# Mutating a minibinder against UPF0178 protein SE_0451

The target is UPF0178 protein SE_0451 from Staphylococcus epidermidis.

Target sequence: MKTNVIIDGDACPVVNSVIELTKGTGIFVTILRSFSHFSQQIQPEHVKIVYVDDGPDAVDYKIVELASNNDIVITQDYGLASLLIDKVHTVMHHKGNIYHSNNIQSLLDQRYLNAQIRRRGGRHKGPPPFTTEDRLKFEHAFRKIINQI

Starting binder: SEIERLTDHYLGAFEGLKKKKTRDRLAAHMKALFKQLTADEAAYFRTELKPFLPEMARENAASGGDPEDAAAQQAQLQSLYDDVTAQEELAQ

Predicted starting complex, target first:
Amino acid sequence: MKTNVIIDGDACPVVNSVIELTKGTGIFVTILRSFSHFSQQIQPEHVKIVYVDDGPDAVDYKIVELASNNDIVITQDYGLASLLIDKVHTVMHHKGNIYHSNNIQSLLDQRYLNAQIRRRGGRHKGPPPFTTEDRLKFEHAFRKIINQI
Amino acid sequence: SEIERLTDHYLGAFEGLKKKKTRDRLAAHMKALFKQLTADEAAYFRTELKPFLPEMARENAASGGDPEDAAAQQAQLQSLYDDVTAQEELAQ
């Protein structure tokens, strides 16, 4: 019954925005970290840190294990998003875009092509830096989602 | 309180980590923490750690885990319990 917002804490630039926007709402936040980012710092009462072993995909596997149908998952990983899109309430990118079944395959195809370019030594332009406008767009989209719950 | 949440933080992390190498690194962080605890904080941590040991053993058995891994995990937790006990005695 309770909504949980699940975040890859190692990769997400909007963790603080999520913490602040969920404070006092009855929504809980679960932040995953690989152990290399272990910290003694305690988070607000609605926030829980879950640690996983270092290594590829350990965070993603744990997110899939934890996620339930009322949850919101924030990820830039289109592969993870494709696994979750039918399992959770909402999967969204940290720039505010919502993953849908109708757009996920094109995003996966682009990810595959970019990986092939990198393996062949070609250049693919990386994503632009995360801006204040990106943060505001995320916060606007996220606020709309949590208000509907 | 702060010590209650800190205790939950560390014990939860220990339970969530599956590799002995990573749990060893956490244990090193916990030993460093123990040196900073007051007597009351150490007593609280020890009290919470003691019942945690049998719960971990039950969960490992229920999940069909390897008995050698479970024994190693229990040995690590017992060592941490002994360290907290020693720190509690020094702080008094």

All structures and binding outcomes here are computational estimates, and none has been measured.

## Candidate 1: R5Y/Y10Q/L17H/R25I

What happens when the starting binder, our first baseline, loses two arginines and takes polar residues at positions 10 and 17?

Result: Predicted affinity stays equally poor. With or without these mutations in helix 1, helix 2 and their connecting loop, the binder cannot be placed reliably on the target. The baseline stands.

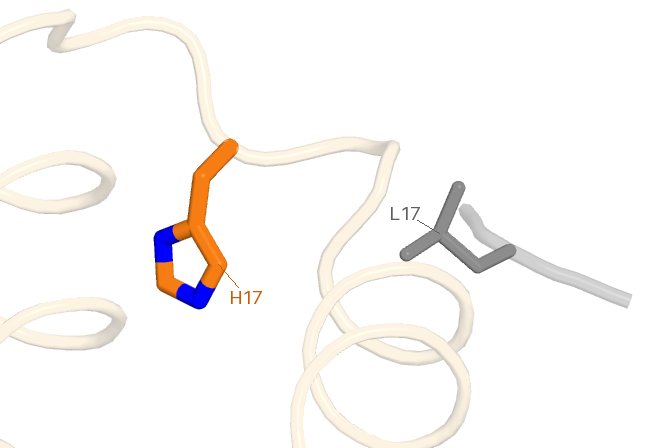
L17H, with the old binder overlaid on the new pose and no target residue near enough to draw; close-ups show old side chains gray, new ones orange and target residues blue. Each close-up shows one of several predicted models, with close polar atoms joined by dashes; the description keeps to bonds found in a majority of the models.

## Candidate 2: L17N/K18Y/T22R/R25M

What if the loop gains asparagine and tyrosine, while helix 2's arginine moves from position 25 to 22?

Result: No change in affinity is expected. Shifting the positive charge by about a helical turn, alongside the loop mutations, yields no credible interface. Nothing is kept.

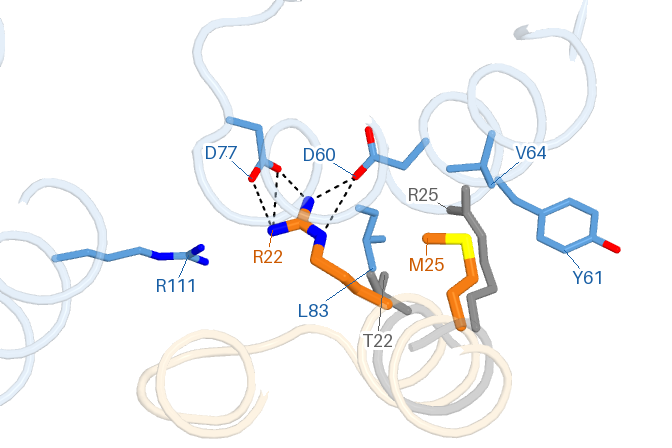
R25M and T22R, old binder overlaid on the new pose, with target D60, Y61, D77 and R111.

## Candidate 3: K18Y/R25L/H29Y

How does the binder fare with tyrosine in the loop, and leucine and tyrosine on helix 2?

Result: Expected affinity remains just as poor. These side chains offer more nonpolar surface, but no dependable binding mode emerges, and they are dropped.

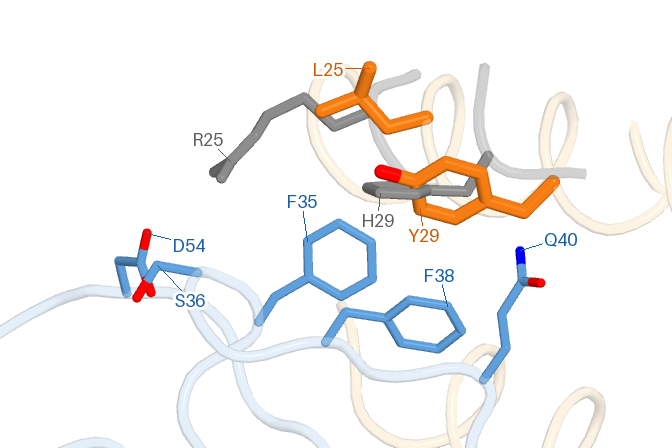
H29Y and R25L with target F35, S36, F38, Q40 and D54.

## Candidate 4: H9N/E55R/A72V/E89A

What follows from asparagine on helix 1, a charge reversal on helix 3 and a less polar helix 4?

Result: The mutations are expected to leave affinity unchanged. Net charge moves in the positive direction, yet docking remains uncertain. The baseline holds.

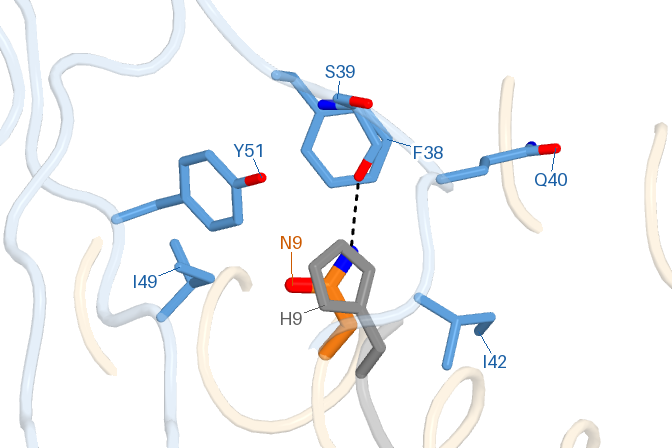
H9N with target F38, S39, Q40, I42, I49 and Y51.

## Candidate 5: R5K/L6F/G16L/T22Y

What does added bulk on helices 1 and 2 do, with position 5 still positive?

Result: Predicted affinity is no better. The larger side chains find no well-defined place on the target and are discarded.

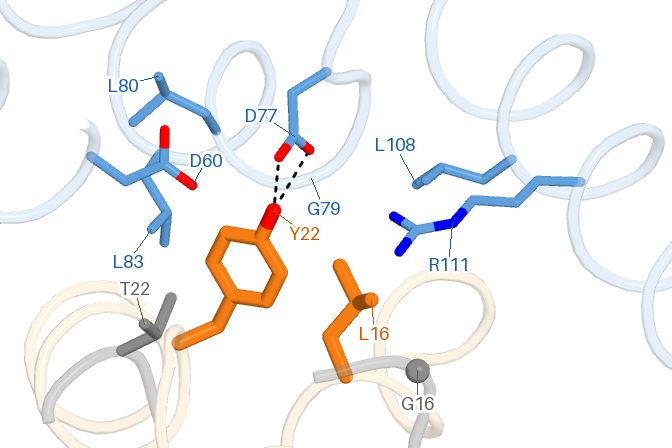
T22Y and G16L, old binder overlaid on the new pose, with target D77, L80, L83 and L108.

## Candidate 6: K18N/R25M/L26F

What if the loop and helix 2 each lose a positive charge, and position 26 becomes aromatic?

Result: Affinity is expected to stay poor. Neither version has contacts reliable enough to interpret, and the starting binder remains the baseline.

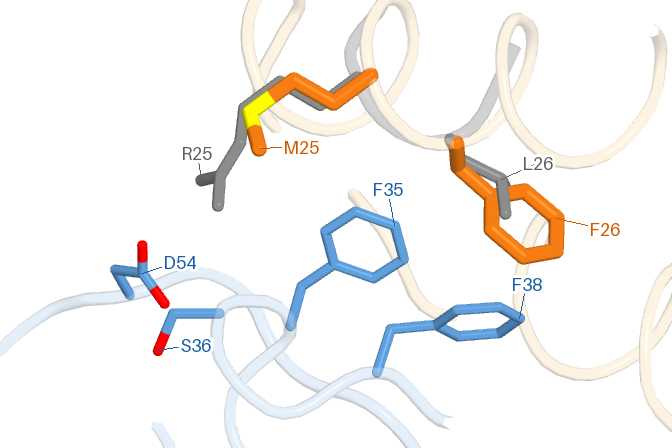
L26F and R25M with target F35, S36, F38 and D54.

## Candidate 7: K19E/A28D/P51A

What comes of adding acids to the loop and helix 2 while replacing a proline in helix 3?

Result: This combination is expected to enhance affinity and becomes the baseline. The binder now has a credible pose, in which its E19 rests against target D53 and forms a backbone hydrogen bond with it. That bond does not require glutamate, and the neighboring acids should repel, so the contacts do not fully explain the gain.

Binder D28 and A51 make no persistent target contact. Removing proline may steady helix 3, but no mutation can be credited alone.

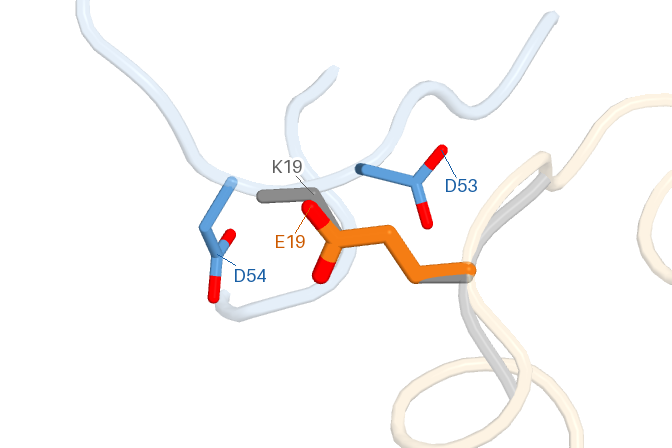
K19E with target D53 and D54.

## Candidate 8: Y10W/G16F/Q36E

How does the binder respond to larger rings on helix 1 and an acid on helix 2?

Result: The mutations are expected to reduce affinity greatly and are rejected. In the baseline, binder Y10 lies against target F38 and Q40, hydrogen bonding to the latter. Binder G16 grazes target Y51, and binder Q36 grazes target Q40. The candidate has no reliable pose, perhaps because tryptophan lacks the hydroxyl or phenylalanine crowds glycine's space.

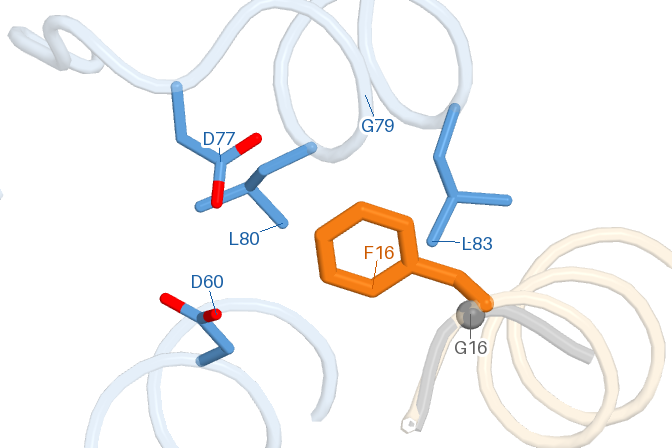
G16F, old binder overlaid on the new pose, with target D60, D77, G79, L80 and L83.

## Candidate 9: E15G/M30F/A32D

What if helix 1 trades an acid for glycine, while helix 2 gains a ring and an acid?

Result: Expected affinity is about the same, so the baseline stays. None of these positions holds a target contact before or after. Binder R5 gains a salt bridge to target E45, without evident net benefit.

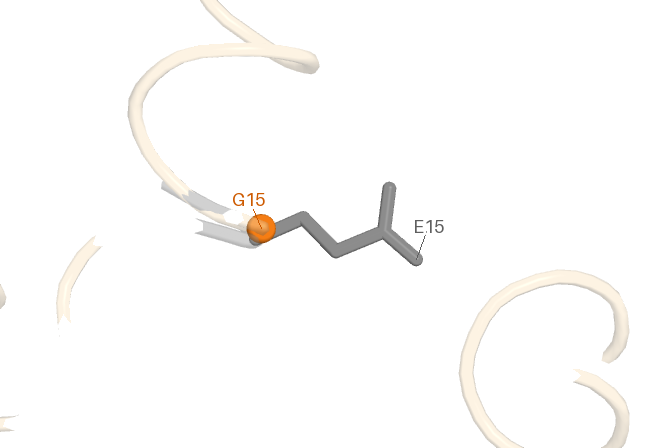
E15G, with no target residue near enough to draw.

## Candidate 10: L6Q/G16F/T22Y/R25I

What do glutamine and phenylalanine on helix 1 do alongside tyrosine and isoleucine on helix 2?

Result: A large reduction in affinity is expected, and the baseline stands. Its T22 and R25 both lean on target F35, with T22 hydrogen bonding to target D53 and R25 forming a salt bridge to target D54. Binder L6 meets target I42.

The candidate no longer docks convincingly. Isoleucine cannot supply the salt bridge, though G16F, shared with candidate 8, could also be responsible.

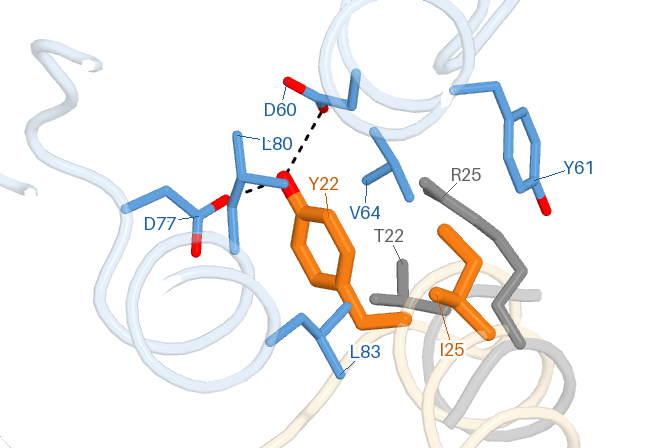
T22Y and R25I, old binder overlaid on the new pose, with target Y61, V64, L80 and L83.

## Candidate 11: H9L/G16M/L26F/H29I

What happens when both histidines become aliphatic and positions 16 and 26 grow?

Result: This set is expected to reduce affinity sharply and is dropped. Baseline H9 nestles among target F38, I42, I49 and Y51 and hydrogen bonds to the backbone of target S39. Binder L26 and H29 cover target F35 and F38. Afterwards, no trustworthy pose remains. Leucine's side chain cannot replace H9's hydrogen bond, and the added bulk may spoil the fit.

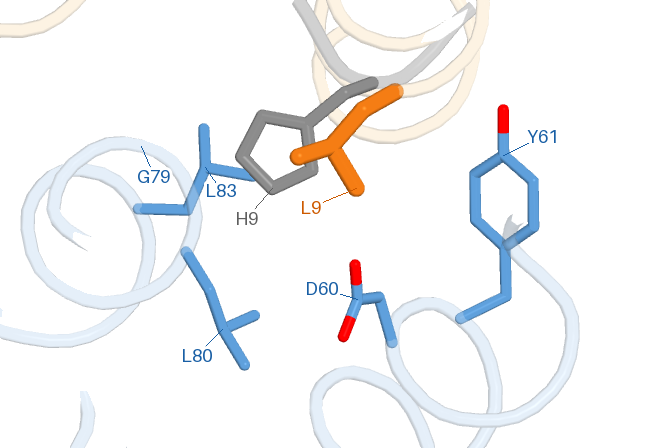
H9L, old binder overlaid on the new pose, with target D60, Y61, G79, L80 and L83.

## Candidate 12: L6M/Y10V/G16L

How do three nonpolar replacements confined to helix 1 fare?

Result: Predicted affinity falls steeply, so none is kept. Binder L6's contact with target I42 and binder Y10's with target F38 and Q40 give way to uncertain docking. Valine lacks tyrosine's reach and hydroxyl. Enlarging G16 is again a suspect, though never tested alone.

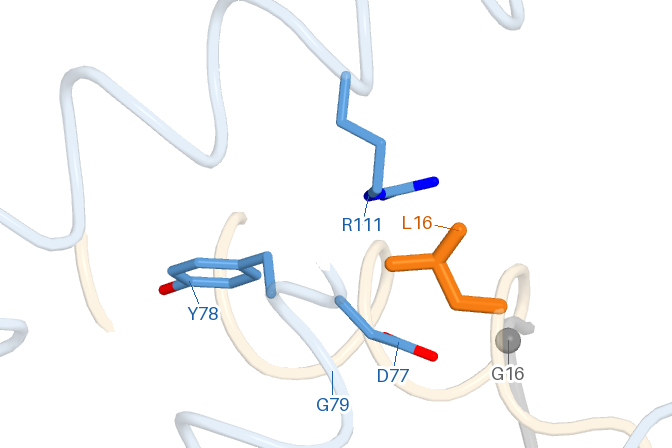
G16L, old binder overlaid on the new pose, with target D77, Y78, G79 and R111.

## Candidate 13: E15G/A32D/L53K/M56R

What if E15G and A32D return with two positive charges on helix 3?

Result: Together they are expected to enhance affinity, and all four enter the baseline. None consistently touches the target before or after, so contacts offer no explanation. Comparison with candidate 9 suggests a role for the helix 3 pair, but that candidate also carries M30F.

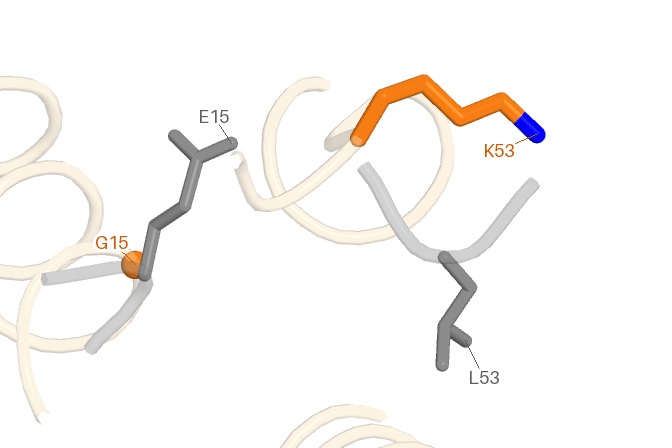
E15G and L53K, with no target residue near enough to draw.

## Candidate 14: H9Y/Y10I/A13M

What follows when helix 1's tyrosine shifts to position 9, leaving isoleucine behind, and position 13 lengthens?

Result: The mutations are expected to reduce affinity severely, and the baseline holds. Its H9 and Y10 hydrogen bond to target S39 and Q40 respectively, while its A13 sits against target Y51. The candidate loses this defined pose, plausibly by disrupting those bonds and overfilling a close fit.

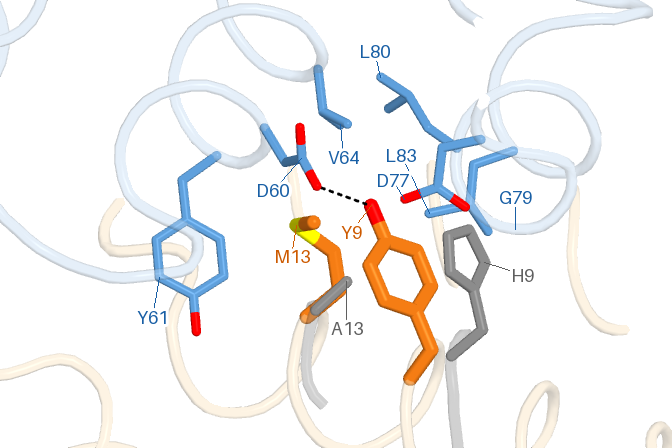
H9Y and A13M, old binder overlaid on the new pose, with target Y61, V64, L80 and L83.

## Candidate 15: L6D/G12S/E19S/E55R

What comes of an acid at position 6, serines in helix 1 and the loop, and a charge reversal on helix 3?

Result: Much lower affinity is expected, and nothing carries forward. Baseline L6 touches target I42 and baseline E19 touches target D53, whereas binder G12 and E55 have no lasting target partner. Docking becomes unreliable, possibly because aspartate is costly to bury against isoleucine.

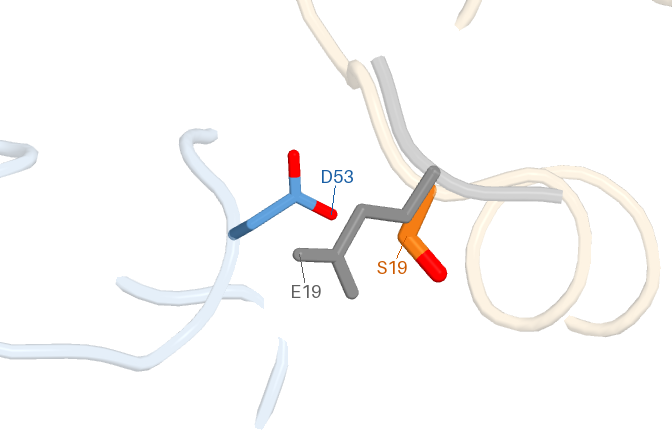
E19S with target D53.

## Candidate 16: E2R/E19S/K35E/E89D

What if E19S instead accompanies charge reversals on helices 1 and 2 and a shorter acid on helix 4?

Result: Predicted affinity is essentially unchanged, and the baseline stays. Binder S19 keeps the packing and backbone hydrogen bond with target D53, without the like charge. The other mutated positions remain off the interface.

Binder H9 gains contact with target Q40 and binder H29 with target F35, while binder L6 and L17 lose target I42 and D53 respectively. Serine's tolerance here suggests that candidate 15's loss involves its other mutations.

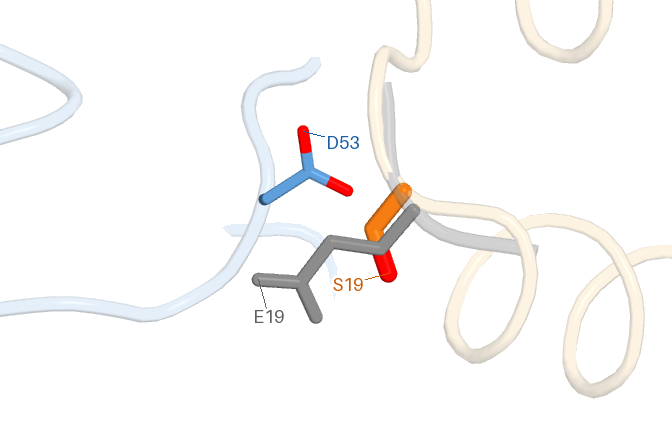
E19S with target D53.

## Candidate 17: M30F/A42L/A75R

How does the binder fare with larger side chains on helices 2, 3 and 4?

Result: These mutations are expected to enhance affinity and are kept. None of the positions engages the target steadily before or after, but binder H9 regains contact with target I49. An indirect adjustment of helix packing is possible, with no single mutation isolated.

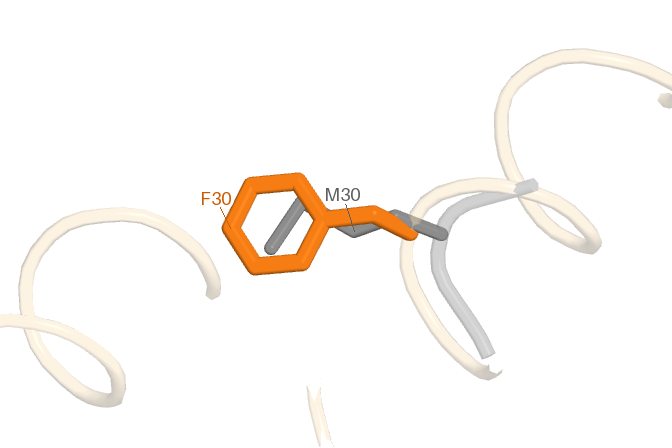
M30F, with no target residue near enough to draw.

## What this target wants from a binder

Candidate 17 is the best design overall and also carries the mutations of candidates 7 and 13. Its predicted affinity is far above the starting binder's, with moderate confidence in the modelled interface.

Final binder: SEIERLTDHYLGAFGGLKEKKTRDRLADHFKDLFKQLTADELAYFRTELKAFKPERARENAASGGDPEDAAAQQRQLQSLYDDVTAQEELAQ

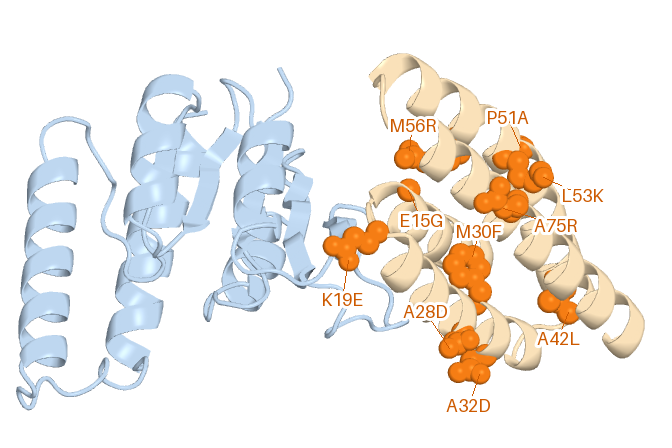
The final complex, with the target pale blue, the binder pale orange and side chains that differ from the start as orange spheres.

The predictions favor a binder that covers target F35, F38, I42, I49 and Y51 while meeting nearby polar groups. On helix 1, this means histidine at 9 for packing and a hydrogen bond to the target S39 backbone, tyrosine at 10 against target F38 and Q40, and small residues at 13 and 16. Binder R5 and L6 cover target I42, with R5 also bonding to the target Q43 backbone.

In the binder's loop, nonpolar L17 lies across target F35, Y51, V52 and D53. Positions 18 and 19 make backbone hydrogen bonds to target D53, and 19 appears to accept glutamate or serine. On helix 2, the favored pattern is a small hydrogen-bonding T22 for target D53, a positive R25 for target D54, and L26 and H29 against the target's phenylalanine patch.

The predictions disfavor combinations that enlarge binder positions 13 or 16, put an acid at 6, or replace H9, Y10 or R25 with purely nonpolar residues. They favor preserving this face and exploring positions away from it, although every lesson here rests on mutations made in groups.